# Reading a nanobody interface, edit by edit

The target, a bacterial DUF2283 domain-containing protein: MTIEYSKEADAIYVYFKEEFVAKSKEIEDGVVIDFDEKGQLIGIEVLDVSQRFSLSDIVNVNIENLPVEAVSK

The starting nanobody, 126 residues long: EVQLQASGGGLVQAGGSLRLSCAASGRTFSIKNMAWFRQAPGKEREFVTAINWNDGSTSYTDSVKGRFTISRDNAKNTVYLEMNSLKPEDTAVYYCATSLFRHNLDSFEESYADYWGQGTQVTVSS

Backbone model:
Amino acid sequence: MTIEYSKEADAIYVYFKEEFVAKSKEIEDGVVIDFDEKGQLIGIEVLDVSQRFSLSDIVNVNIENLPVEAVSK
Amino acid sequence: EVQLQASGGGLVQAGGSLRLSCAASGRTFSIKNMAWFRQAPGKEREFVTAINWNDGSTSYTDSVKGRFTISRDNAKNTVYLEMNSLKPEDTAVYYCATSLFRHNLDSFEESYADYWGQGTQVTVSS
């Protein structure tokens, strides 16, 4: 999973998969969901980030409840 | 990281045609827009045309409308610029550029570009 930010676009993009976008849907103003050819989720673009969040609210990423046995040791 | 390779430039007589290509490599799945800019000697680089990678929608600067056509081949990660009815005023170095985020194509600014190609020279003689 990759999270990219652009000051110029005032946007965040979250990649779940590294695949080409086949179809997109704006589910609300400034939130676009991208899908592959099979209709599976690729990523989400959130626009107007400066109006929705402070950067300090999104600089820290926490992944809680990761299964310990699923992470290779 | 996306790398762009522009090609297809050359010398052509006024009224002639050329086809430019811009091949993308690297993280090409991330491309949202592709654009062409040009810079004539002694002038600032200016917008020519852009295409939305996903839906194929396009925008053109007024001076090239009806003469230039942008198109894409997503399977080859390549955009093309077909230039017809060329004029001496079209003489410039043509640069392809890409944006990894969605922008309004009608107001596509140079600062929206995340990666640039090295450019290809187009010279139109009278």

The target site includes strand residues such as Glu4, Tyr13, Tyr15, Asp34 and Glu45, and loop residues at 8–9 and 18–21. The nanobody meets it through its three binding loops, CDR1, CDR2 and CDR3. Numbering is sequential along each chain, not by an antibody scheme.

All structures and binding changes here come from computation, not experiment. Each variant is compared with the parent, the best design so far. Edits always concern the binder, and the residues they touch belong to the target.

## Variant 1

Q: Lys32 in CDR1 rests on Tyr13 and hydrogen-bonds to Tyr15. Phe101 in CDR3 lies against Glu4, Tyr5, Ser6, Ala9, Ala11, Ile12 and Tyr13. What do p.Lys32Gly and p.Phe101Tyr do?

A: Computed binding goes down sharply, and the nanobody cannot be placed reliably. Glycine removes a side chain, while tyrosine's hydroxyl may crowd a snug site. Either could be responsible.

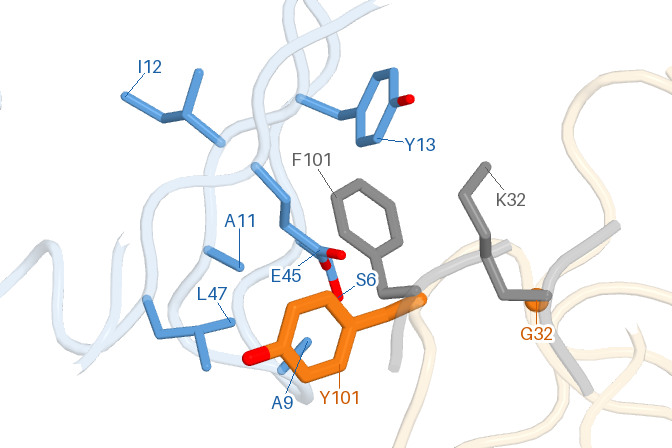
Binder edits p.Phe101Tyr and p.Lys32Gly, laid onto the parent's pose near target Ala11 and Tyr13, with old side chains gray, new ones orange and target residues blue. Here and below, any dashes link polar atoms that lie close in one sampled model; the text counts only contacts that most of the models share.

## Variant 2

Q: What about p.Lys32Met and p.Phe101Met, at the same two positions flanking Tyr13?

A: They are predicted to diminish binding greatly, leaving the pose uncertain. Methionine is long and hydrophobic, but offers neither lysine's hydrogen-bond donor nor phenylalanine's flat ring.

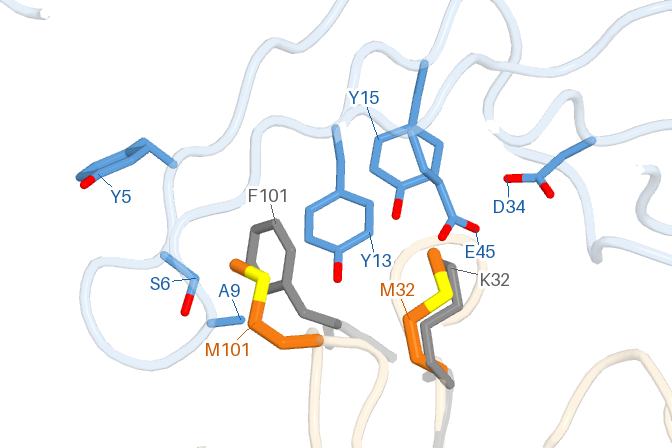
Edits p.Phe101Met and p.Lys32Met near target Tyr13 and Tyr15.

## Variant 3

Q: Phe29 in CDR1 nestles against Tyr15, Glu18, Glu19 and Phe20. How does p.Phe29Trp fare with p.Phe101Ser, at the ring beside Ala11?

A: This variant comes out behind in the prediction, with no dependable pose. Serine probably leaves the ring's space empty, though tryptophan's bulk may also matter.

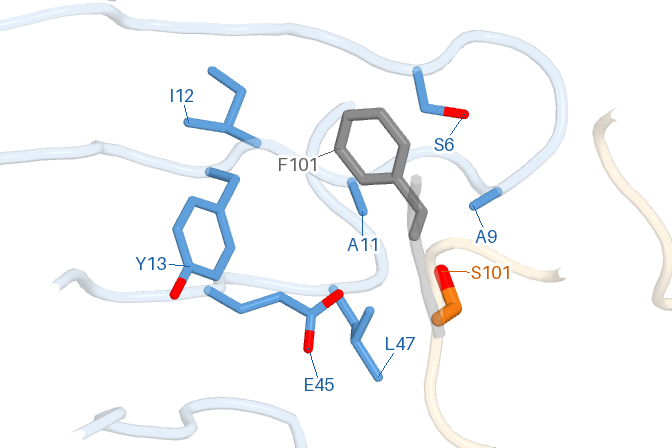
Edit p.Phe101Ser near target Ala11 and Tyr13.

## Variant 4

Q: What does p.Phe29Tyr do alone, at the ring between Tyr15 and the Glu18–Phe20 loop?

A: It is predicted to boost binding and enters the parent. Tyr29 keeps Tyr15, Glu18 and Glu19 as neighbours but loses Phe20. A ring with a polar tip plausibly suits this partly aromatic, partly acidic patch.

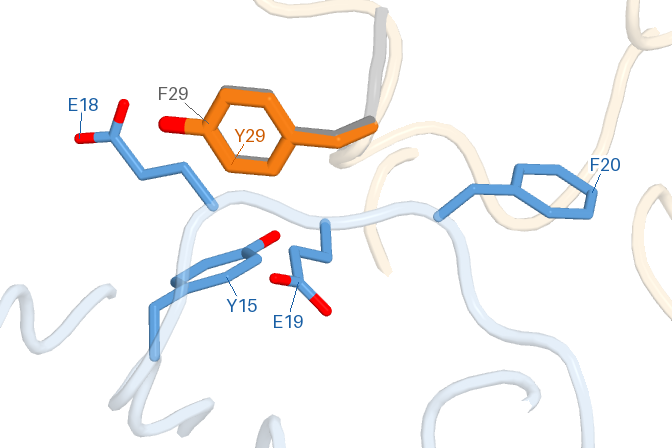
Edit p.Phe29Tyr near target Tyr15, Glu18 and Glu19.

## Variant 5

Q: His103 in CDR3 touches only Ala9. What follows from p.His103Tyr?

A: Computed binding stays about level, so the parent is unchanged. Tyr103 contacts Glu8 and Ala9 and hydrogen-bonds to the Ala9 backbone. Binder Ser111 gains a hydrogen bond to Glu8, and binder Tyr112 leans on it too. Extra contacts need not bring a predicted gain.

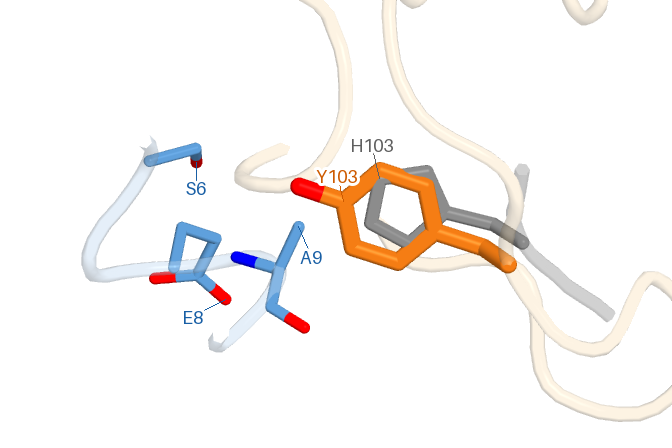
Edit p.His103Tyr near target Glu8 and Ala9.

## Variant 6

Q: Arg102 in CDR3 forms salt bridges with Asp34 and Glu45, hydrogen-bonds to Ser24 and touches Val32. Its backbone also bonds to Glu45. Ser111 only grazes Glu8. What of p.Arg102His with p.Ser111Glu?

A: The variant is expected to be a weaker binder, and its placement is unclear. Histidine is shorter and mostly uncharged, so the salt bridges probably fail. Glu111 might also repel Glu8.

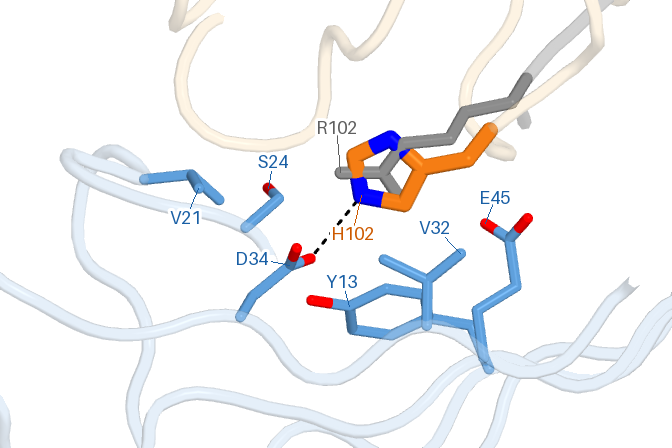
Edit p.Arg102His near target Asp34 and Glu45.

## Variant 7

Q: Asn54 in CDR2 rests on Val21, and His103 on Ala9. What happens with p.Asn54Gly and p.His103Tyr?

A: The pair comes out ahead in the prediction, and both are carried forward. Gly54 makes a backbone-to-backbone hydrogen bond with Ser24, and binder Arg72 bonds to the Val21 backbone. The Tyr103 and Ser111 contacts return. Since Tyr103 alone made little difference, glycine or the combination likely matters, perhaps by letting CDR2 approach more closely.

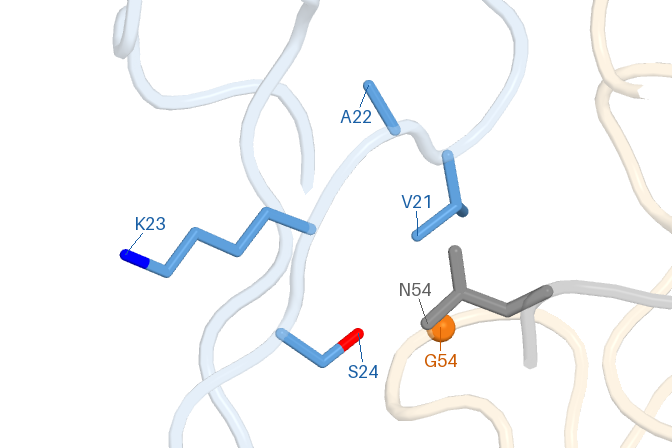
Edit p.Asn54Gly near target Val21 and Ser24.

## Variant 8

Q: Arg27 in CDR1 pairs with Glu4, as Arg102 does with Asp34 and Glu45. Where do p.Arg27Ala and p.Arg102Leu lead?

A: They are predicted to be severely damaging, and no trustworthy pose emerges. Neither replacement can form a salt bridge, which probably matters on so acidic a surface.

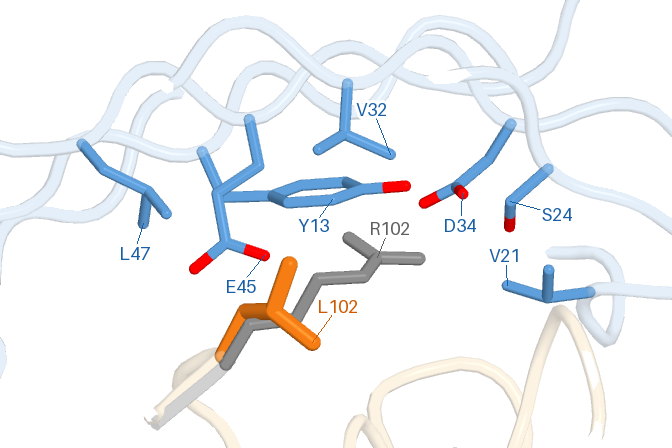
Edit p.Arg102Leu, laid onto the parent's pose near target Val32, Asp34 and Glu45.

## Variant 9

Q: Tyr112 in CDR3 brushes Glu8, and Arg102 bridges two acids. How do p.Arg102Phe and p.Tyr112Gln fare?

A: Computed binding goes far down, with the binding position unresolved. Phenylalanine supplies bulk without charge, seemingly a poor match for two carboxylates. Glutamine's share is unknown.

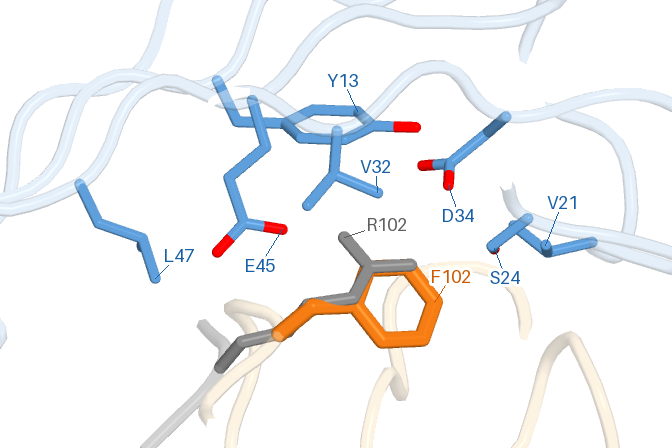
Edit p.Arg102Phe near target Asp34 and Glu45.

## Variant 10

Q: Ser30 in CDR1 sits against Tyr15, while Glu109 in CDR3 has no lasting contact. What do p.Ser30Ala and p.Glu109Lys bring?

A: Together they are predicted to be advantageous, and both join the parent. Ala30 still touches Tyr15, Lys109 holds no steady contact, and the hydrogen bonds from binder Gly54 and Arg72 disappear. Contacts do not explain the gain. Alanine may suit the ring, or lysine the site's negative charge.

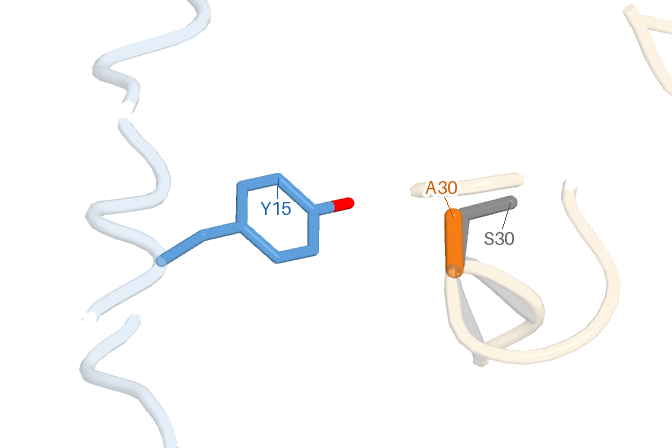
Edit p.Ser30Ala beside target Tyr15.

## Variant 11

Q: Tyr29 now hydrogen-bonds to Glu18 as well as lying against Tyr15, Glu18 and Glu19. Arg27 pairs with Glu4. What about p.Arg27Leu and p.Tyr29Asn?

A: This variant falls far behind in the prediction and lacks a reliable pose. Losing the charge, the ring or both could account for it.

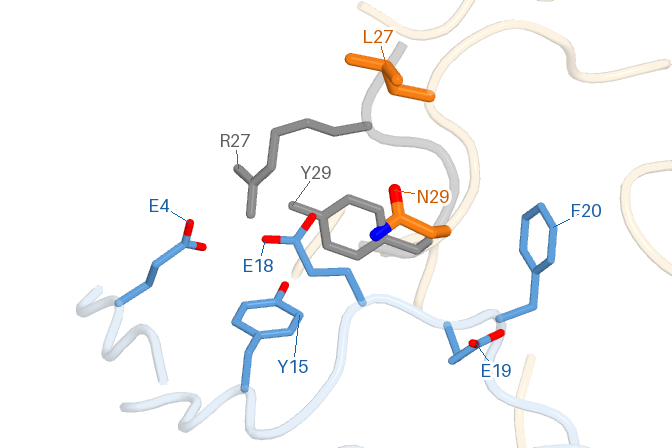
Edits p.Tyr29Asn and p.Arg27Leu near target Glu4, Tyr15 and Glu18.

## Variant 12

Q: Lys32 and Phe101 both touch Tyr13. What is the effect of p.Lys32Asn with p.Phe101Ile?

A: A much weaker binder is expected, its orientation in doubt. Asparagine may be too short to reach Tyr15, and branched isoleucine may fit poorly where a flat ring lay.

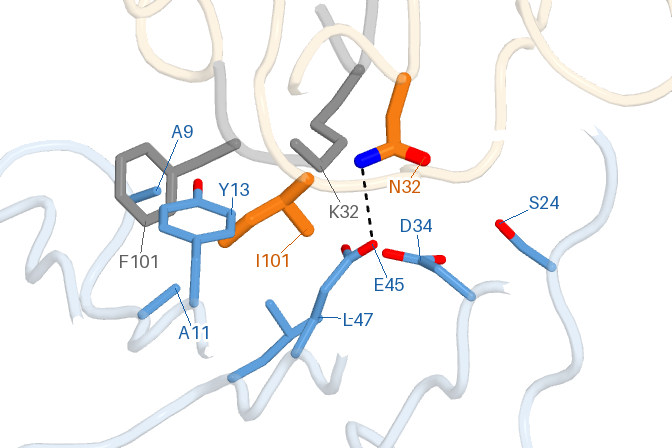
Edits p.Phe101Ile and p.Lys32Asn near target Ala11 and Tyr13.

## Variant 13

Q: Suppose p.Phe101Ile, beside Ala11, comes instead with p.Tyr29Gln, beside Tyr15 and Glu18. What then?

A: Computed binding goes down steeply, without a convincing pose. Lys32 is intact here, but two rings are gone, and their contributions cannot be separated.

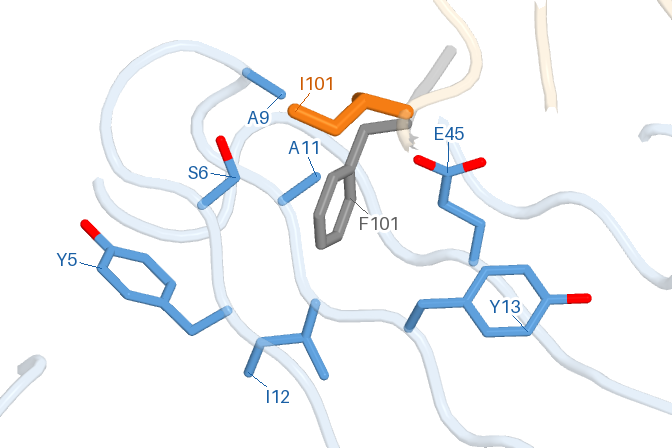
Edit p.Phe101Ile, laid onto the parent's pose near target Ala11 and Tyr13.

## Variant 14

Q: Arg102 holds Asp34 and Glu45, while Tyr103 covers Glu8 and Ala9. What do p.Arg102Thr and p.Tyr103Ser do?

A: The pair is predicted to diminish binding markedly, and the model cannot settle on a pose. These small side chains keep some polarity but probably lack the reach, and threonine has no charge.

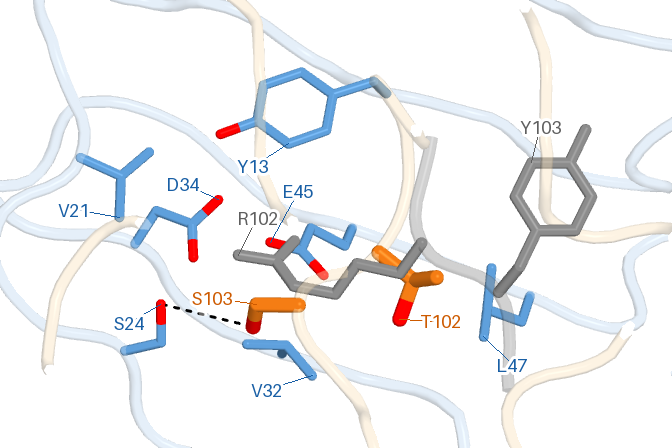
Edits p.Arg102Thr and p.Tyr103Ser, with target Ser24, Asp34 and Glu45.

## Variant 15

Q: Ser111 hydrogen-bonds to Glu8, and Arg102 to Ser24 beside its salt bridges. How do p.Arg102Asn and p.Ser111His turn out?

A: They come out far behind in the prediction, with placement uncertain. A short, neutral amide seems no substitute for arginine, although His111 may also disturb the Glu8 contact.

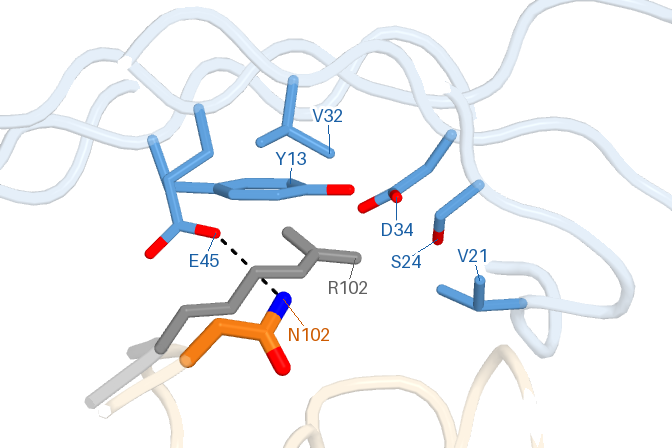
Edit p.Arg102Asn near target Ser24, Asp34 and Glu45.

## Variant 16

Q: Arg27 meets Glu4, which Phe101 also touches along with Ala9, Ala11 and Ile12. What follows from p.Arg27Leu and p.Phe101Arg?

A: The combination is predicted to be highly damaging and yields no credible pose. Net charge is unchanged, but a salt bridge is forfeited and a charge lands among nonpolar neighbours. Where the charge sits appears to matter.

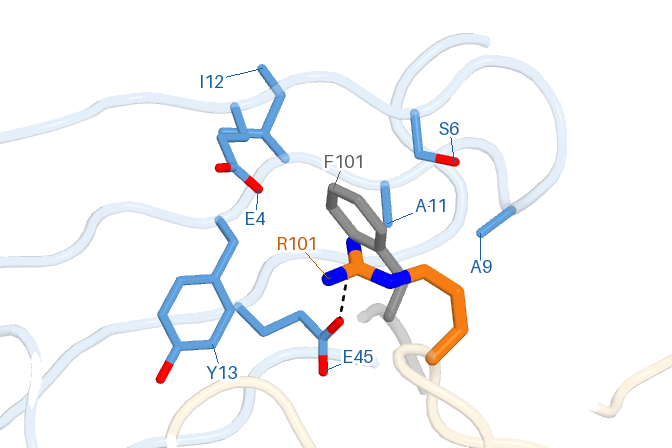
Edit p.Phe101Arg near target Glu4, Ala11 and Ile12.

## Variant 17

Q: Neither Asn33 in CDR1 nor Asn52 in CDR2 touches the target consistently. What do p.Asn33Gln and p.Asn52Asp do?

A: Computed binding goes up, and both edits are kept. Neither new residue makes a lasting contact, so the cause is unclear. They might influence loop shape.

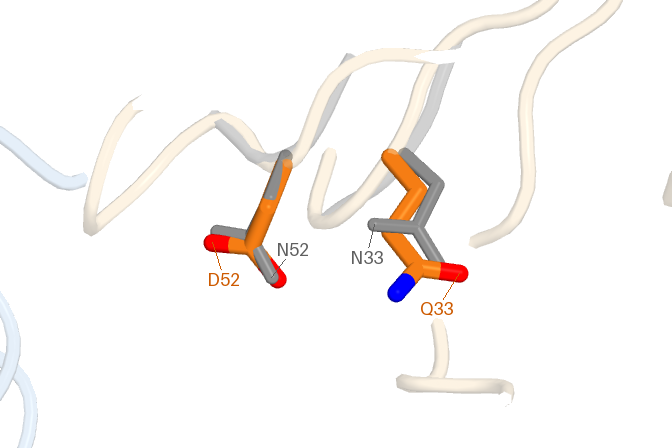
Edits p.Asn33Gln and p.Asn52Asp, with no target residue close enough to draw.

## Variant 18

Q: Ser107 and Ala113 in CDR3 likewise lack steady contacts. What about p.Ser107Asn and p.Ala113Val?

A: This variant is expected to be a stronger binder and becomes the parent. Both residues remain without stable target contacts. Firmer support for CDR3 is possible, but speculative.

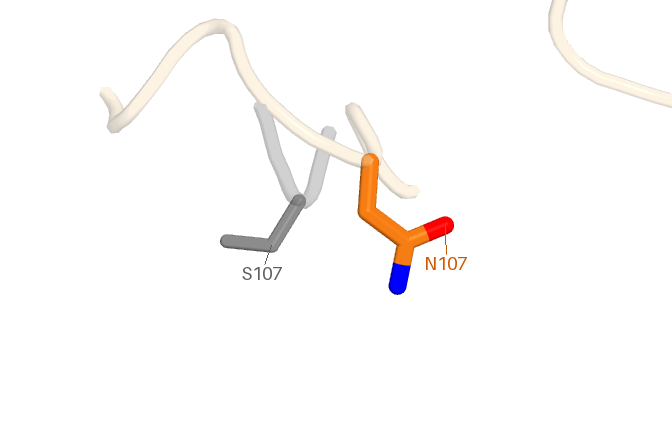
Edit p.Ser107Asn, with no target residue close enough to draw.

## The resulting design

The best design overall: EVQLQASGGGLVQAGGSLRLSCAASGRTYAIKQMAWFRQAPGKEREFVTAIDWGDGSTSYTDSVKGRFTISRDNAKNTVYLEMNSLKPEDTAVYYCATSLFRYNLDNFKESYVDYWGQGTQVTVSS

It carries p.Phe29Tyr, p.Ser30Ala, p.Asn33Gln, p.Asn52Asp, p.Asn54Gly, p.His103Tyr, p.Ser107Asn, p.Glu109Lys and p.Ala113Val. It comes out far ahead of the start in the prediction, with a confidently modelled interface. Binder framework residues Asn74 and Ala75 now rest on target Phe20, and Asn74 hydrogen-bonds to the target's Val21 backbone.

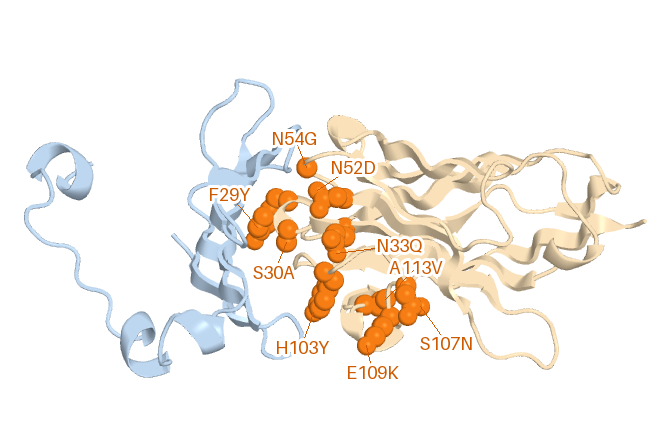
The final complex, target pale blue and binder pale orange, with side chains that differ from the start as orange spheres.

## What this target wants

The predictions favor a CDR3 with phenylalanine at 101, against the target's Ala9, Ala11 and Ile12, and arginine at 102, pairing with Asp34 and Glu45. In CDR1 they favor Arg27 for the target's Glu4, Lys32 for Tyr13 and Tyr15, and tyrosine at 29 for Tyr15 and Glu18. Binder Tyr103, Ser111 and Tyr112 complete the interface around target Glu8, though Tyr103 alone is predicted to be merely tolerated.

The predictions argue against removing those positive charges, giving up the ring at 29, or replacing Phe101, even with tyrosine. Every variant that falls behind carries two edits, so these individual roles are inferred. Apart from Tyr29, the predicted gains come from paired edits at the rim or away from direct contact, with the central contacts left in place.